# Editing an antibody against methionine–tRNA ligase

A lone tryptophan sits in a strand of this target, a chain from methionine–tRNA ligase, amid a surface rich in lysine and arginine. The binder is an antibody Fv, numbered sequentially along each chain. All structures and binding outcomes here are computational estimates, and none has been measured.

Target: MNNLQKNLTVSDFFKANINCGTIKKIEDFPEARNPSYKIWVDFGKELGIKQTAAQLTRVYSKNDLLGKQILAVTNFSSKRIAGFKSEFLTLGLDSDEGVVILQPERKVENGTRVY

Starting antibody: VH: EVKLHQSGAELVNPGASVKISCKAPGYDLSFERIEWVKQRPGHGLEWIGEIFAGSGTTNYNEKFKDKATFTADTSSNTAYMQLSSLTSDDSAVYYCAKELFRYWGQGTTVTVSS VL: DIELTQSPSSMYASLGERVTITCKASQDIDKALNWFQQKPGKSPKTLIYHASKLQDGVPSRFSGSGSGQDYSLIISSLEFEDMGIYYCLQNYTDSPTFGGGTKLELK

Computed backbone of the complex, before any changes:
Amino acid sequence: MNNLQKNLTVSDFFKANINCGTIKKIEDFPEARNPSYKIWVDFGKELGIKQTAAQLTRVYSKNDLLGKQILAVTNFSSKRIAGFKSEFLTLGLDSDEGVVILQPERKVENGTRVY
Amino acid sequence: EVKLHQSGAELVNPGASVKISCKAPGYDLSFERIEWVKQRPGHGLEWIGEIFAGSGTTNYNEKFKDKATFTADTSSNTAYMQLSSLTSDDSAVYYCAKELFRYWGQGTTVTVSS
Amino acid sequence: DIELTQSPSSMYASLGERVTITCKASQDIDKALNWFQQKPGKSPKTLIYHASKLQDGVPSRFSGSGSGQDYSLIISSLEFEDMGIYYCLQNYTDSPTFGGGTKLELK
């Protein structure tokens, strides 16, 4: 806590696009250095479907995740993980059992922006 | 077995355009990143660019950005490459590929008449 | 762009021989490298992906190894059907590039 950023502005917060999306496809990703899934998420008509690698293998099976809504940062530059293009950052929390995803408390339209 | 099916051979006049199709039967194109590759006799393989059909996002090799245009129609499950202003240098075999070049189409021969 | 240099550019080998083809990248590509076979008049066929993973339906006599900048395709015991041209490709960056190819002919 002693290294907290101070003086965060509202404009700083809104530099990140944080959007809700629904997981539509999941595959195993054995090529990844860290245990991961490949996921494809529908972020609505404007953003479309995006793909990423996500370190969600400890808490979740693929069937657990399919169809779930998630929250993600969608405006990072993409990068490649074992050649696989990673286009967003899935928001999650550390737990004793692994990374737990963030979700809206109830269902919202895909693409809805967090504020 | 994964198979990509491309449209048939084209014989075209200089200055014309051609549109090559690529289908992946049994796969939902909305989740596919389709790569396009050129091969000429005596030349190696050249990457033209890619399209992700789920978002319509494209990435072109700079050499081909004024030559090739990618589109995708998820309702017909088909990706397309259009080549414009054809010259003899465009005579080649063109391939589509998917899953980071793990699966390839059969190729489409384009011949630009002299 | 990342340059891939294949060696040798061509070679002759006998049935049953162990064949090694190399691909050197101009920078570290972290195993983001595929190997393809192309027979005359046919499309490329993927043999190996991610440097060492065998594509489904490819005979186990094919294997791949390497890391960093240096990669190899190995055919443990050459068969008649293995004639053709072999290519490497890197997909480490958003600008994939191909090696120049290695033509393999039987004696």

Initially, heavy-chain Phe31 and Phe52 lie against the target's Trp40 and Ile49, while heavy-chain Glu50 pairs with its Arg80 and Lys85. The light chain meets target Glu31, Arg33, Arg80 and Ala82. Each mutant is built from, and compared with, the best design so far, called the incumbent.

## Light-chain Ala32Val

Light-chain Ala32Val is computed to be favorable. The alanine in CDR-L1 makes no lasting contact, whereas valine reaches target Ala82, probably adding a small nonpolar patch. This mutant becomes the incumbent.

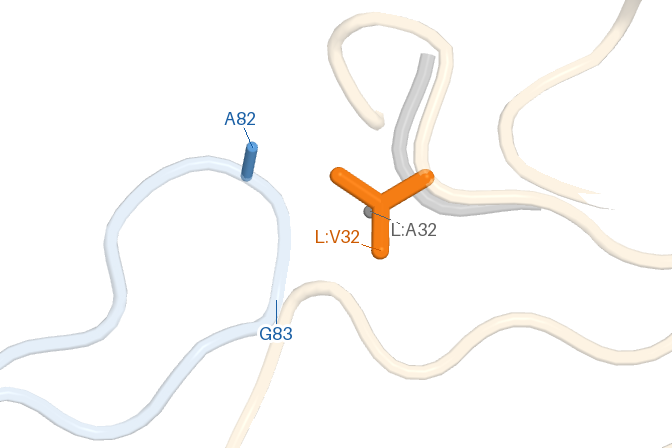
Light-chain Ala32Val beside target Ala82 and Gly83, with the old side chain gray, the new orange and target residues blue. Throughout, dashed lines are the polar contacts of just the one model drawn; the text goes by what most predictions agree on, which may be fewer bonds.

## Light-chain His50Met + Asn91His + Asp94Trp

With light-chain His50Met + Asn91His + Asp94Trp, the antibody is far less likely to bind, by the model, and is set aside. In the incumbent, His50 rests against target Glu31 and Ala82, Asn91 grazes Arg80 and Gly83, and Asp94 pairs with Arg80. The mutant cannot be placed reliably, so its contacts are unknown, although tryptophan cannot supply aspartate's charge.

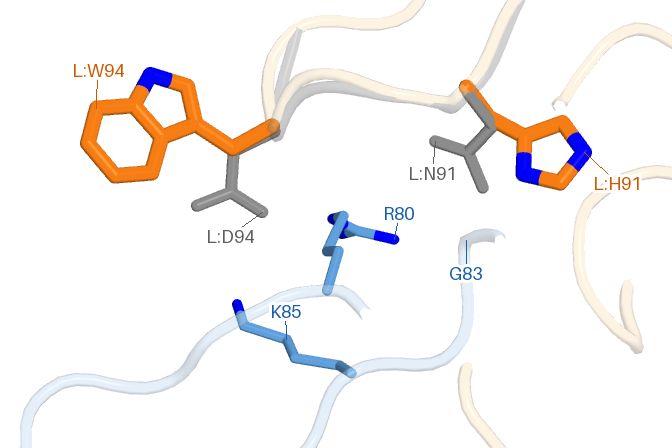
Light-chain Asp94Trp and Asn91His, laid onto the earlier pose, near target Arg80, Gly83 and Lys85.

## Heavy-chain Leu100Glu + light-chain Lys53Arg

Heavy-chain Leu100Glu + light-chain Lys53Arg is predicted to be helpful. Where leucine in CDR-H3 touches target Gly83, glutamate forms a salt bridge with Lys38 and lies against Phe84, plausibly suiting this basic surface. In CDR-L2, arginine retains lysine's contact with target Glu31 and adds a hydrogen bond to the Pro30 backbone. Light-chain Asn91 also bonds to the target's Gly83 backbone. Both edits are carried forward.

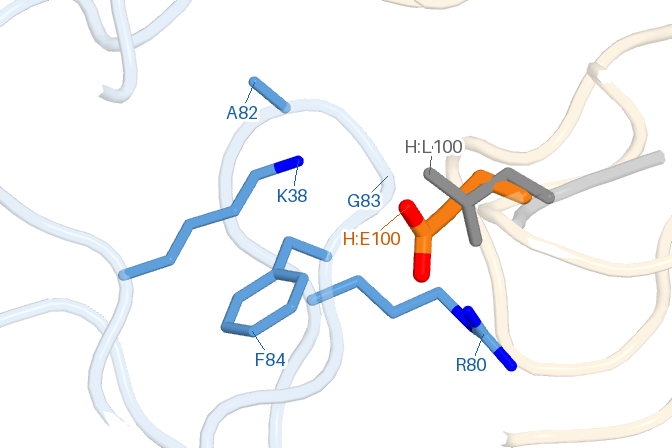
Heavy-chain Leu100Glu with target Lys38, Gly83 and Phe84.

## Heavy-chain Arg33Leu + Ser55Gly

Heavy-chain Arg33Leu + Ser55Gly is computed to be neutral, leaving the incumbent in place. Arg33, in CDR-H1, bonds to target Gln51 and Glu87 but brings its positive charge close to Lys85. Leucine gives up both the bonds and the repulsion while still touching Lys85, so the effects may cancel. In CDR-H2, glycine turns serine's marginal contact with target Ile49 into a backbone hydrogen bond.

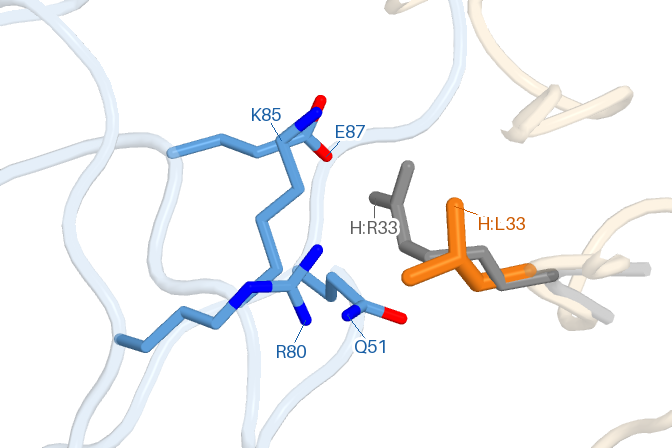
Heavy-chain Arg33Leu with target Gln51, Lys85 and Glu87.

## Heavy-chain Ser30Asp + Glu100Arg + light-chain Asn91Gln

The model finds heavy-chain Ser30Asp + Glu100Arg + light-chain Asn91Gln strongly unfavorable, and the incumbent stands. Arg100 pairs with target Glu31, but faces Lys38 with a like charge, a plausible liability. Gln91 leans on target Arg80 instead of bonding to Gly83, and Asp30 meets Ile49 more fully than serine does. Backbone bonds to target Trp40 and Arg80 also disappear.

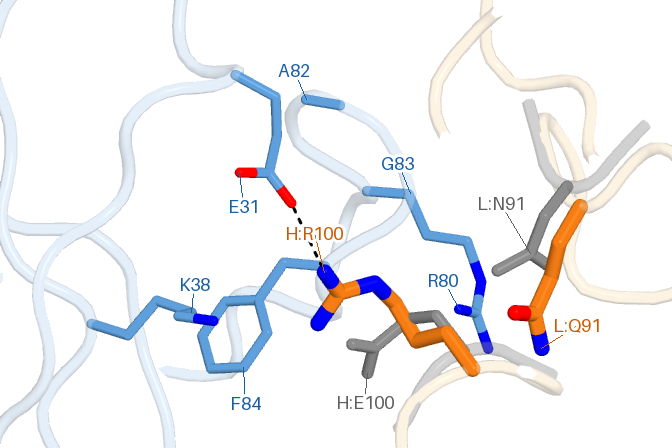
Heavy-chain Glu100Arg and light-chain Asn91Gln near target Glu31, Lys38 and Arg80.

## Heavy-chain Gly54Asn + light-chain Asn91Asp

Heavy-chain Gly54Asn + light-chain Asn91Asp is predicted to be very harmful and is dropped. Asparagine still bonds to the target's Ile49 backbone, but glycine's backbone-to-backbone pairing is gone, and heavy-chain Phe52 leaves target Trp40. Asp91 exchanges the bond to target Gly83 for a salt bridge with Arg80, which may not offset a disturbed CDR-H2.

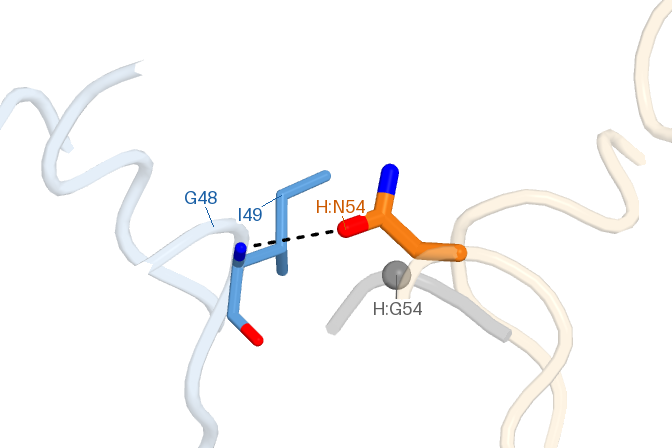
Heavy-chain Gly54Asn beside target Gly48 and Ile49.

## Heavy-chain Glu100Pro + light-chain His50Phe

The mutant carrying heavy-chain Glu100Pro + light-chain His50Phe is less likely to bind, by the model, and is not kept. Phenylalanine preserves histidine's contacts with target Glu31 and Ala82. Proline loses Lys38 and Phe84 and only skims Gly83, making it the likelier cause.

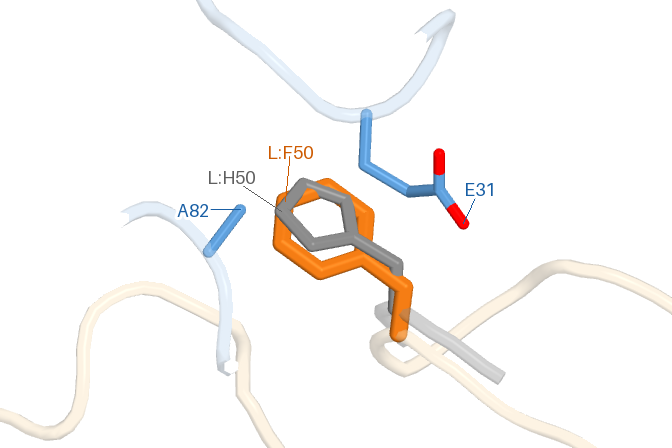
Light-chain His50Phe with target Glu31 and Ala82.

## Heavy-chain Arg33Lys + Glu50Arg

Heavy-chain Arg33Lys + Glu50Arg is computed to be highly unfavorable and is discarded. No dependable complex emerges, so the fate of Arg33's bonds to target Gln51 and Glu87 is unknown. Glu50 ordinarily pairs with the target's Arg80 and Lys85, and reversing its charge would be expected to repel both.

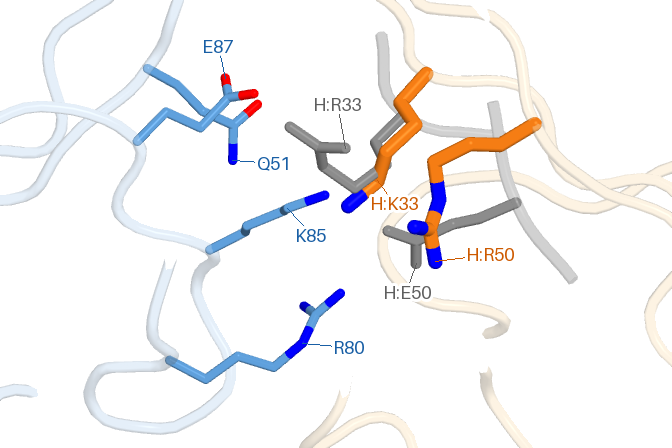
Heavy-chain Arg33Lys and Glu50Arg with target Gln51, Arg80, Lys85 and Glu87.

## Heavy-chain Arg33Val + Phe52Leu + light-chain Pro96Ile

Heavy-chain Arg33Val + Phe52Leu + light-chain Pro96Ile makes the antibody more likely to bind, by the model. Valine only brushes target Gln51, shedding arginine's bonds and its repulsion with Lys85. Leucine leaves phenylalanine's partners, Trp40 and Ile49, for Gln51, Lys85 and Glu87, perhaps using room that arginine vacates. Heavy-chain Ser55 gains hydrogen bonds to target Ile49 and Glu87, although the light chain loses its bond to Gly83. Unlike proline, Ile96 just reaches target Arg80. All three edits enter the incumbent, their separate shares unresolved.

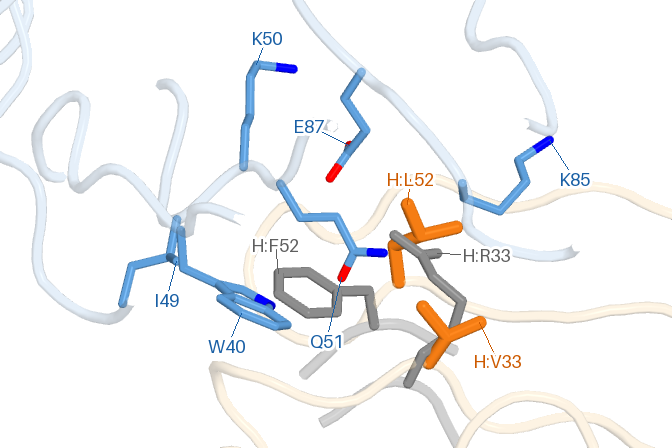
Heavy-chain Phe52Leu and Arg33Val among target Trp40, Ile49, Gln51, Lys85 and Glu87.

## Light-chain Asp94Glu

Light-chain Asp94Glu is predicted to be harmless, without displacing the incumbent. Aspartate in CDR-L3 now bridges target Arg80 and Lys85. The longer glutamate keeps the Lys85 pair, touches Lys79 and hydrogen-bonds to the Arg80 backbone, while heavy-chain Glu35 picks up a salt bridge with Arg80. Either acid appears to serve.

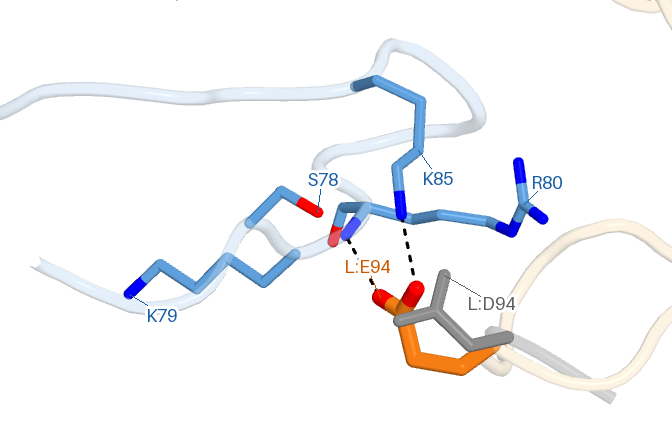
Light-chain Asp94Glu with target Lys79, Arg80 and Lys85.

## Heavy-chain Val33Gln + Leu52Gly + Glu100Ile

The computed effect of heavy-chain Val33Gln + Leu52Gly + Glu100Ile is unfavorable, so the incumbent stays. Glutamine, like valine, makes only glancing contact. Glycine abandons leucine's place against target Gln51, Lys85 and Glu87, and isoleucine keeps Gly83 and Phe84 but cannot pair with Lys38. These losses probably outweigh new hydrogen bonds from light-chain Asn91.

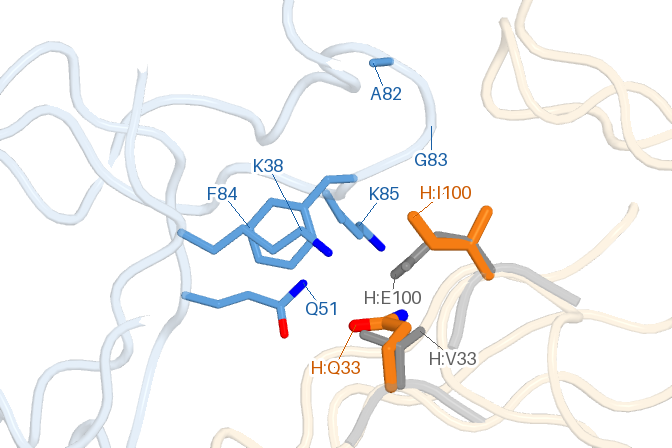
Heavy-chain Glu100Ile and Val33Gln near target Lys38, Gln51, Phe84 and Lys85.

## Light-chain Arg53Leu

Predicted binding is essentially unchanged by light-chain Arg53Leu, and arginine is retained. Contact simply shifts from target Pro30 to Glu31. A positive charge seems dispensable here, which indirectly suggests that heavy-chain Leu100Glu supplies the gain shared with light-chain Lys53Arg.

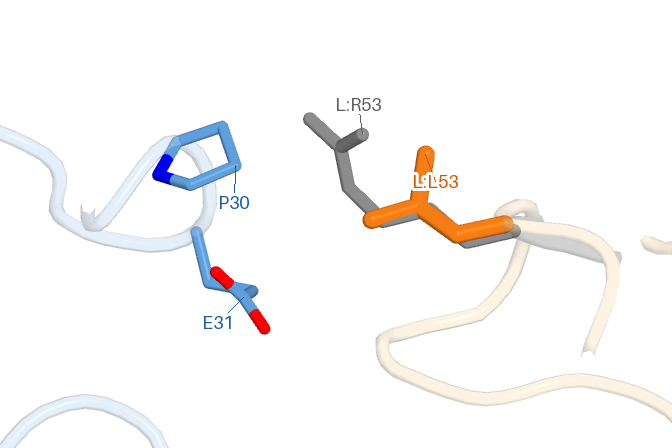
Light-chain Arg53Leu beside target Pro30 and Glu31.

## Heavy-chain Leu52Arg + light-chain Tyr92Asp

Heavy-chain Leu52Arg + light-chain Tyr92Asp is predicted to be severely harmful and goes no further. Arginine bonds to target Gln51 and Glu87 but loses leucine's contact with Lys85. Heavy-chain Gly54 and Ser55 both release the target's Ile49 backbone, suggesting that the long side chain unseats CDR-H2. Light-chain position 92 only grazes target Arg80 either way, so contacts say little about its role.

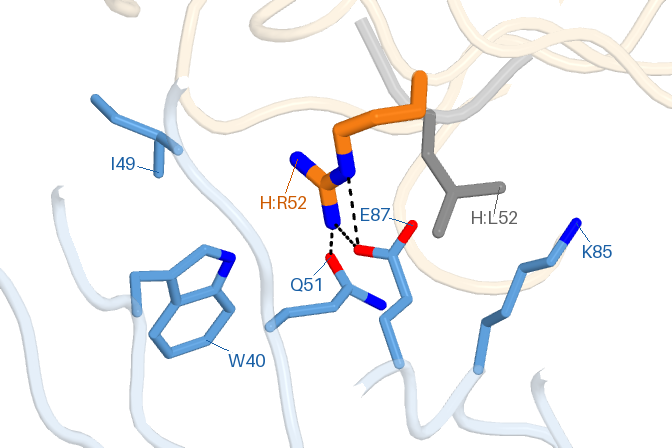
Heavy-chain Leu52Arg with target Ile49, Gln51, Lys85 and Glu87.

## Heavy-chain Phe31Asn + Leu52Thr + Gly54Asp

By the model, heavy-chain Phe31Asn + Leu52Thr + Gly54Asp is less likely to bind, and the incumbent remains. Asparagine holds target Trp40 but loses phenylalanine's reach across Lys24, Lys25 and Ile49. Threonine bonds to Glu87 while leaving Gln51 and Lys85. Aspartate bonds to the Ile49 backbone, yet the backbone-to-backbone pairing through heavy-chain positions 54 and 55 vanishes. The added polar groups apparently cannot replace the lost fit.

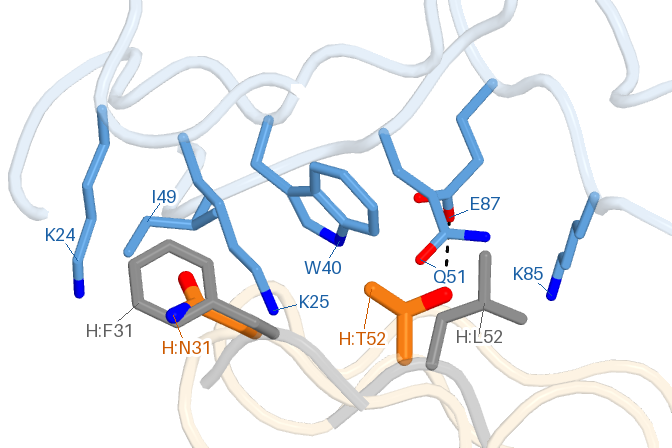
Heavy-chain Phe31Asn and Leu52Thr near target Lys24, Lys25, Trp40, Ile49 and Glu87.

## Light-chain Thr93Glu

Light-chain Thr93Glu makes little computed difference and is not adopted. Both residues hydrogen-bond to target Arg80 through their own backbone, which probably explains the tolerance. Further Arg80 contacts from heavy-chain Glu35 and light-chain Asp94 bring no evident benefit.

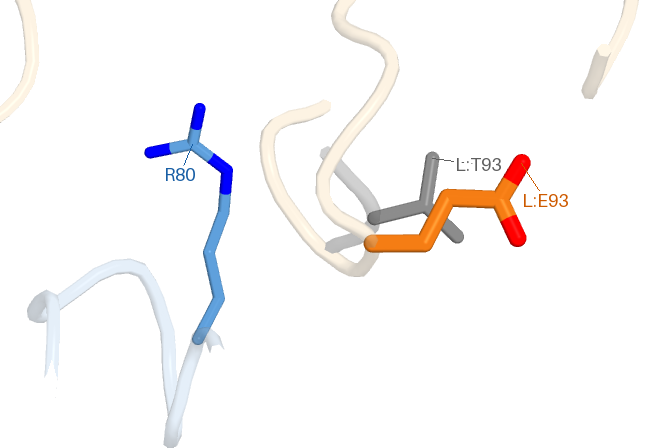
Light-chain Thr93Glu beside target Arg80.

## Heavy-chain Gly54Trp + light-chain Tyr92Gln

Heavy-chain Gly54Trp + light-chain Tyr92Gln is computed to be sharply unfavorable and is rejected. Tryptophan lies against target Ile49 and Glu87, but the backbone bonds from heavy-chain positions 54 and 55 are lost, and Leu52 withdraws from target Gln51 and Lys85. Bulk seems to pry CDR-H2 away. Gln92, like tyrosine, scarcely meets target Arg80, though it may share responsibility.

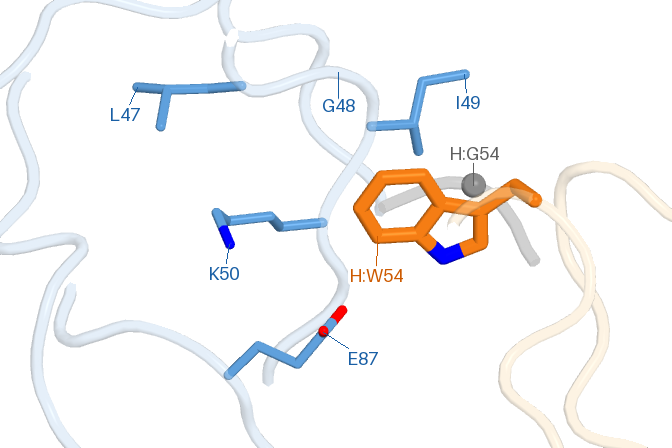
Heavy-chain Gly54Trp near target Gly48, Ile49 and Glu87.

## The resulting antibody

The best design combines heavy-chain Arg33Val + Phe52Leu + Leu100Glu with light-chain Ala32Val + Lys53Arg + Pro96Ile. Its interface is modelled with confidence, and it is predicted to be far more likely to bind than the starting antibody.

Final antibody: VH: EVKLHQSGAELVNPGASVKISCKAPGYDLSFEVIEWVKQRPGHGLEWIGEILAGSGTTNYNEKFKDKATFTADTSSNTAYMQLSSLTSDDSAVYYCAKEEFRYWGQGTTVTVSS VL: DIELTQSPSSMYASLGERVTITCKASQDIDKVLNWFQQKPGKSPKTLIYHASRLQDGVPSRFSGSGSGQDYSLIISSLEFEDMGIYYCLQNYTDSITFGGGTKLELK

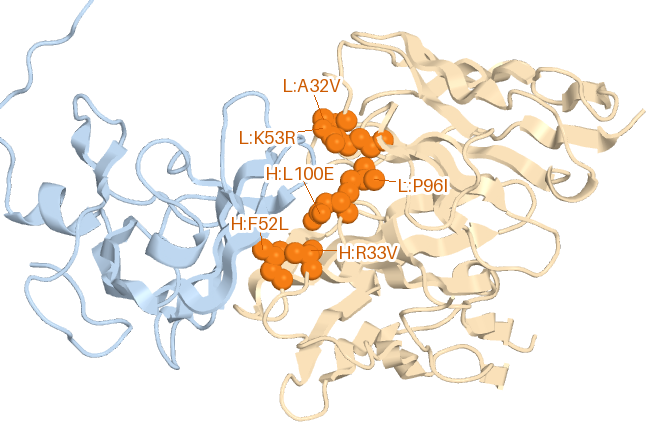
The final complex, target pale blue and binder pale orange, with side chains that differ from the start as orange spheres.

## What the target wants from a binder

The predictions favor acids facing the target's basic residues: heavy-chain Glu100 at Lys38, heavy-chain Glu50 at Arg80 and Lys85, and aspartate or glutamate at light-chain 94 beside that same pair. Light-chain Asp30 also pairs with target Arg33.

They also favor close fit: heavy-chain Phe31 across target Trp40 and Ile49, heavy-chain Leu52 with a small Val33 near target Gln51, and light-chain Val32 against target Ala82. Heavy-chain Gly54 and Ser55 hold the target's Ile49 backbone, with Ser55 and Thr57 bonding to its Glu87. Light-chain positions 53 and 93 tolerate the substitutions tried.

The changes to avoid, inferred from combined edits, are positive charge at heavy-chain 50, 52 or 100, any side chain at heavy-chain 54, and replacement of light-chain Asn91 or Tyr92. Above all, the predictions favor keeping CDR-H2 paired with the target's Ile49 backbone over gaining a salt bridge at its expense.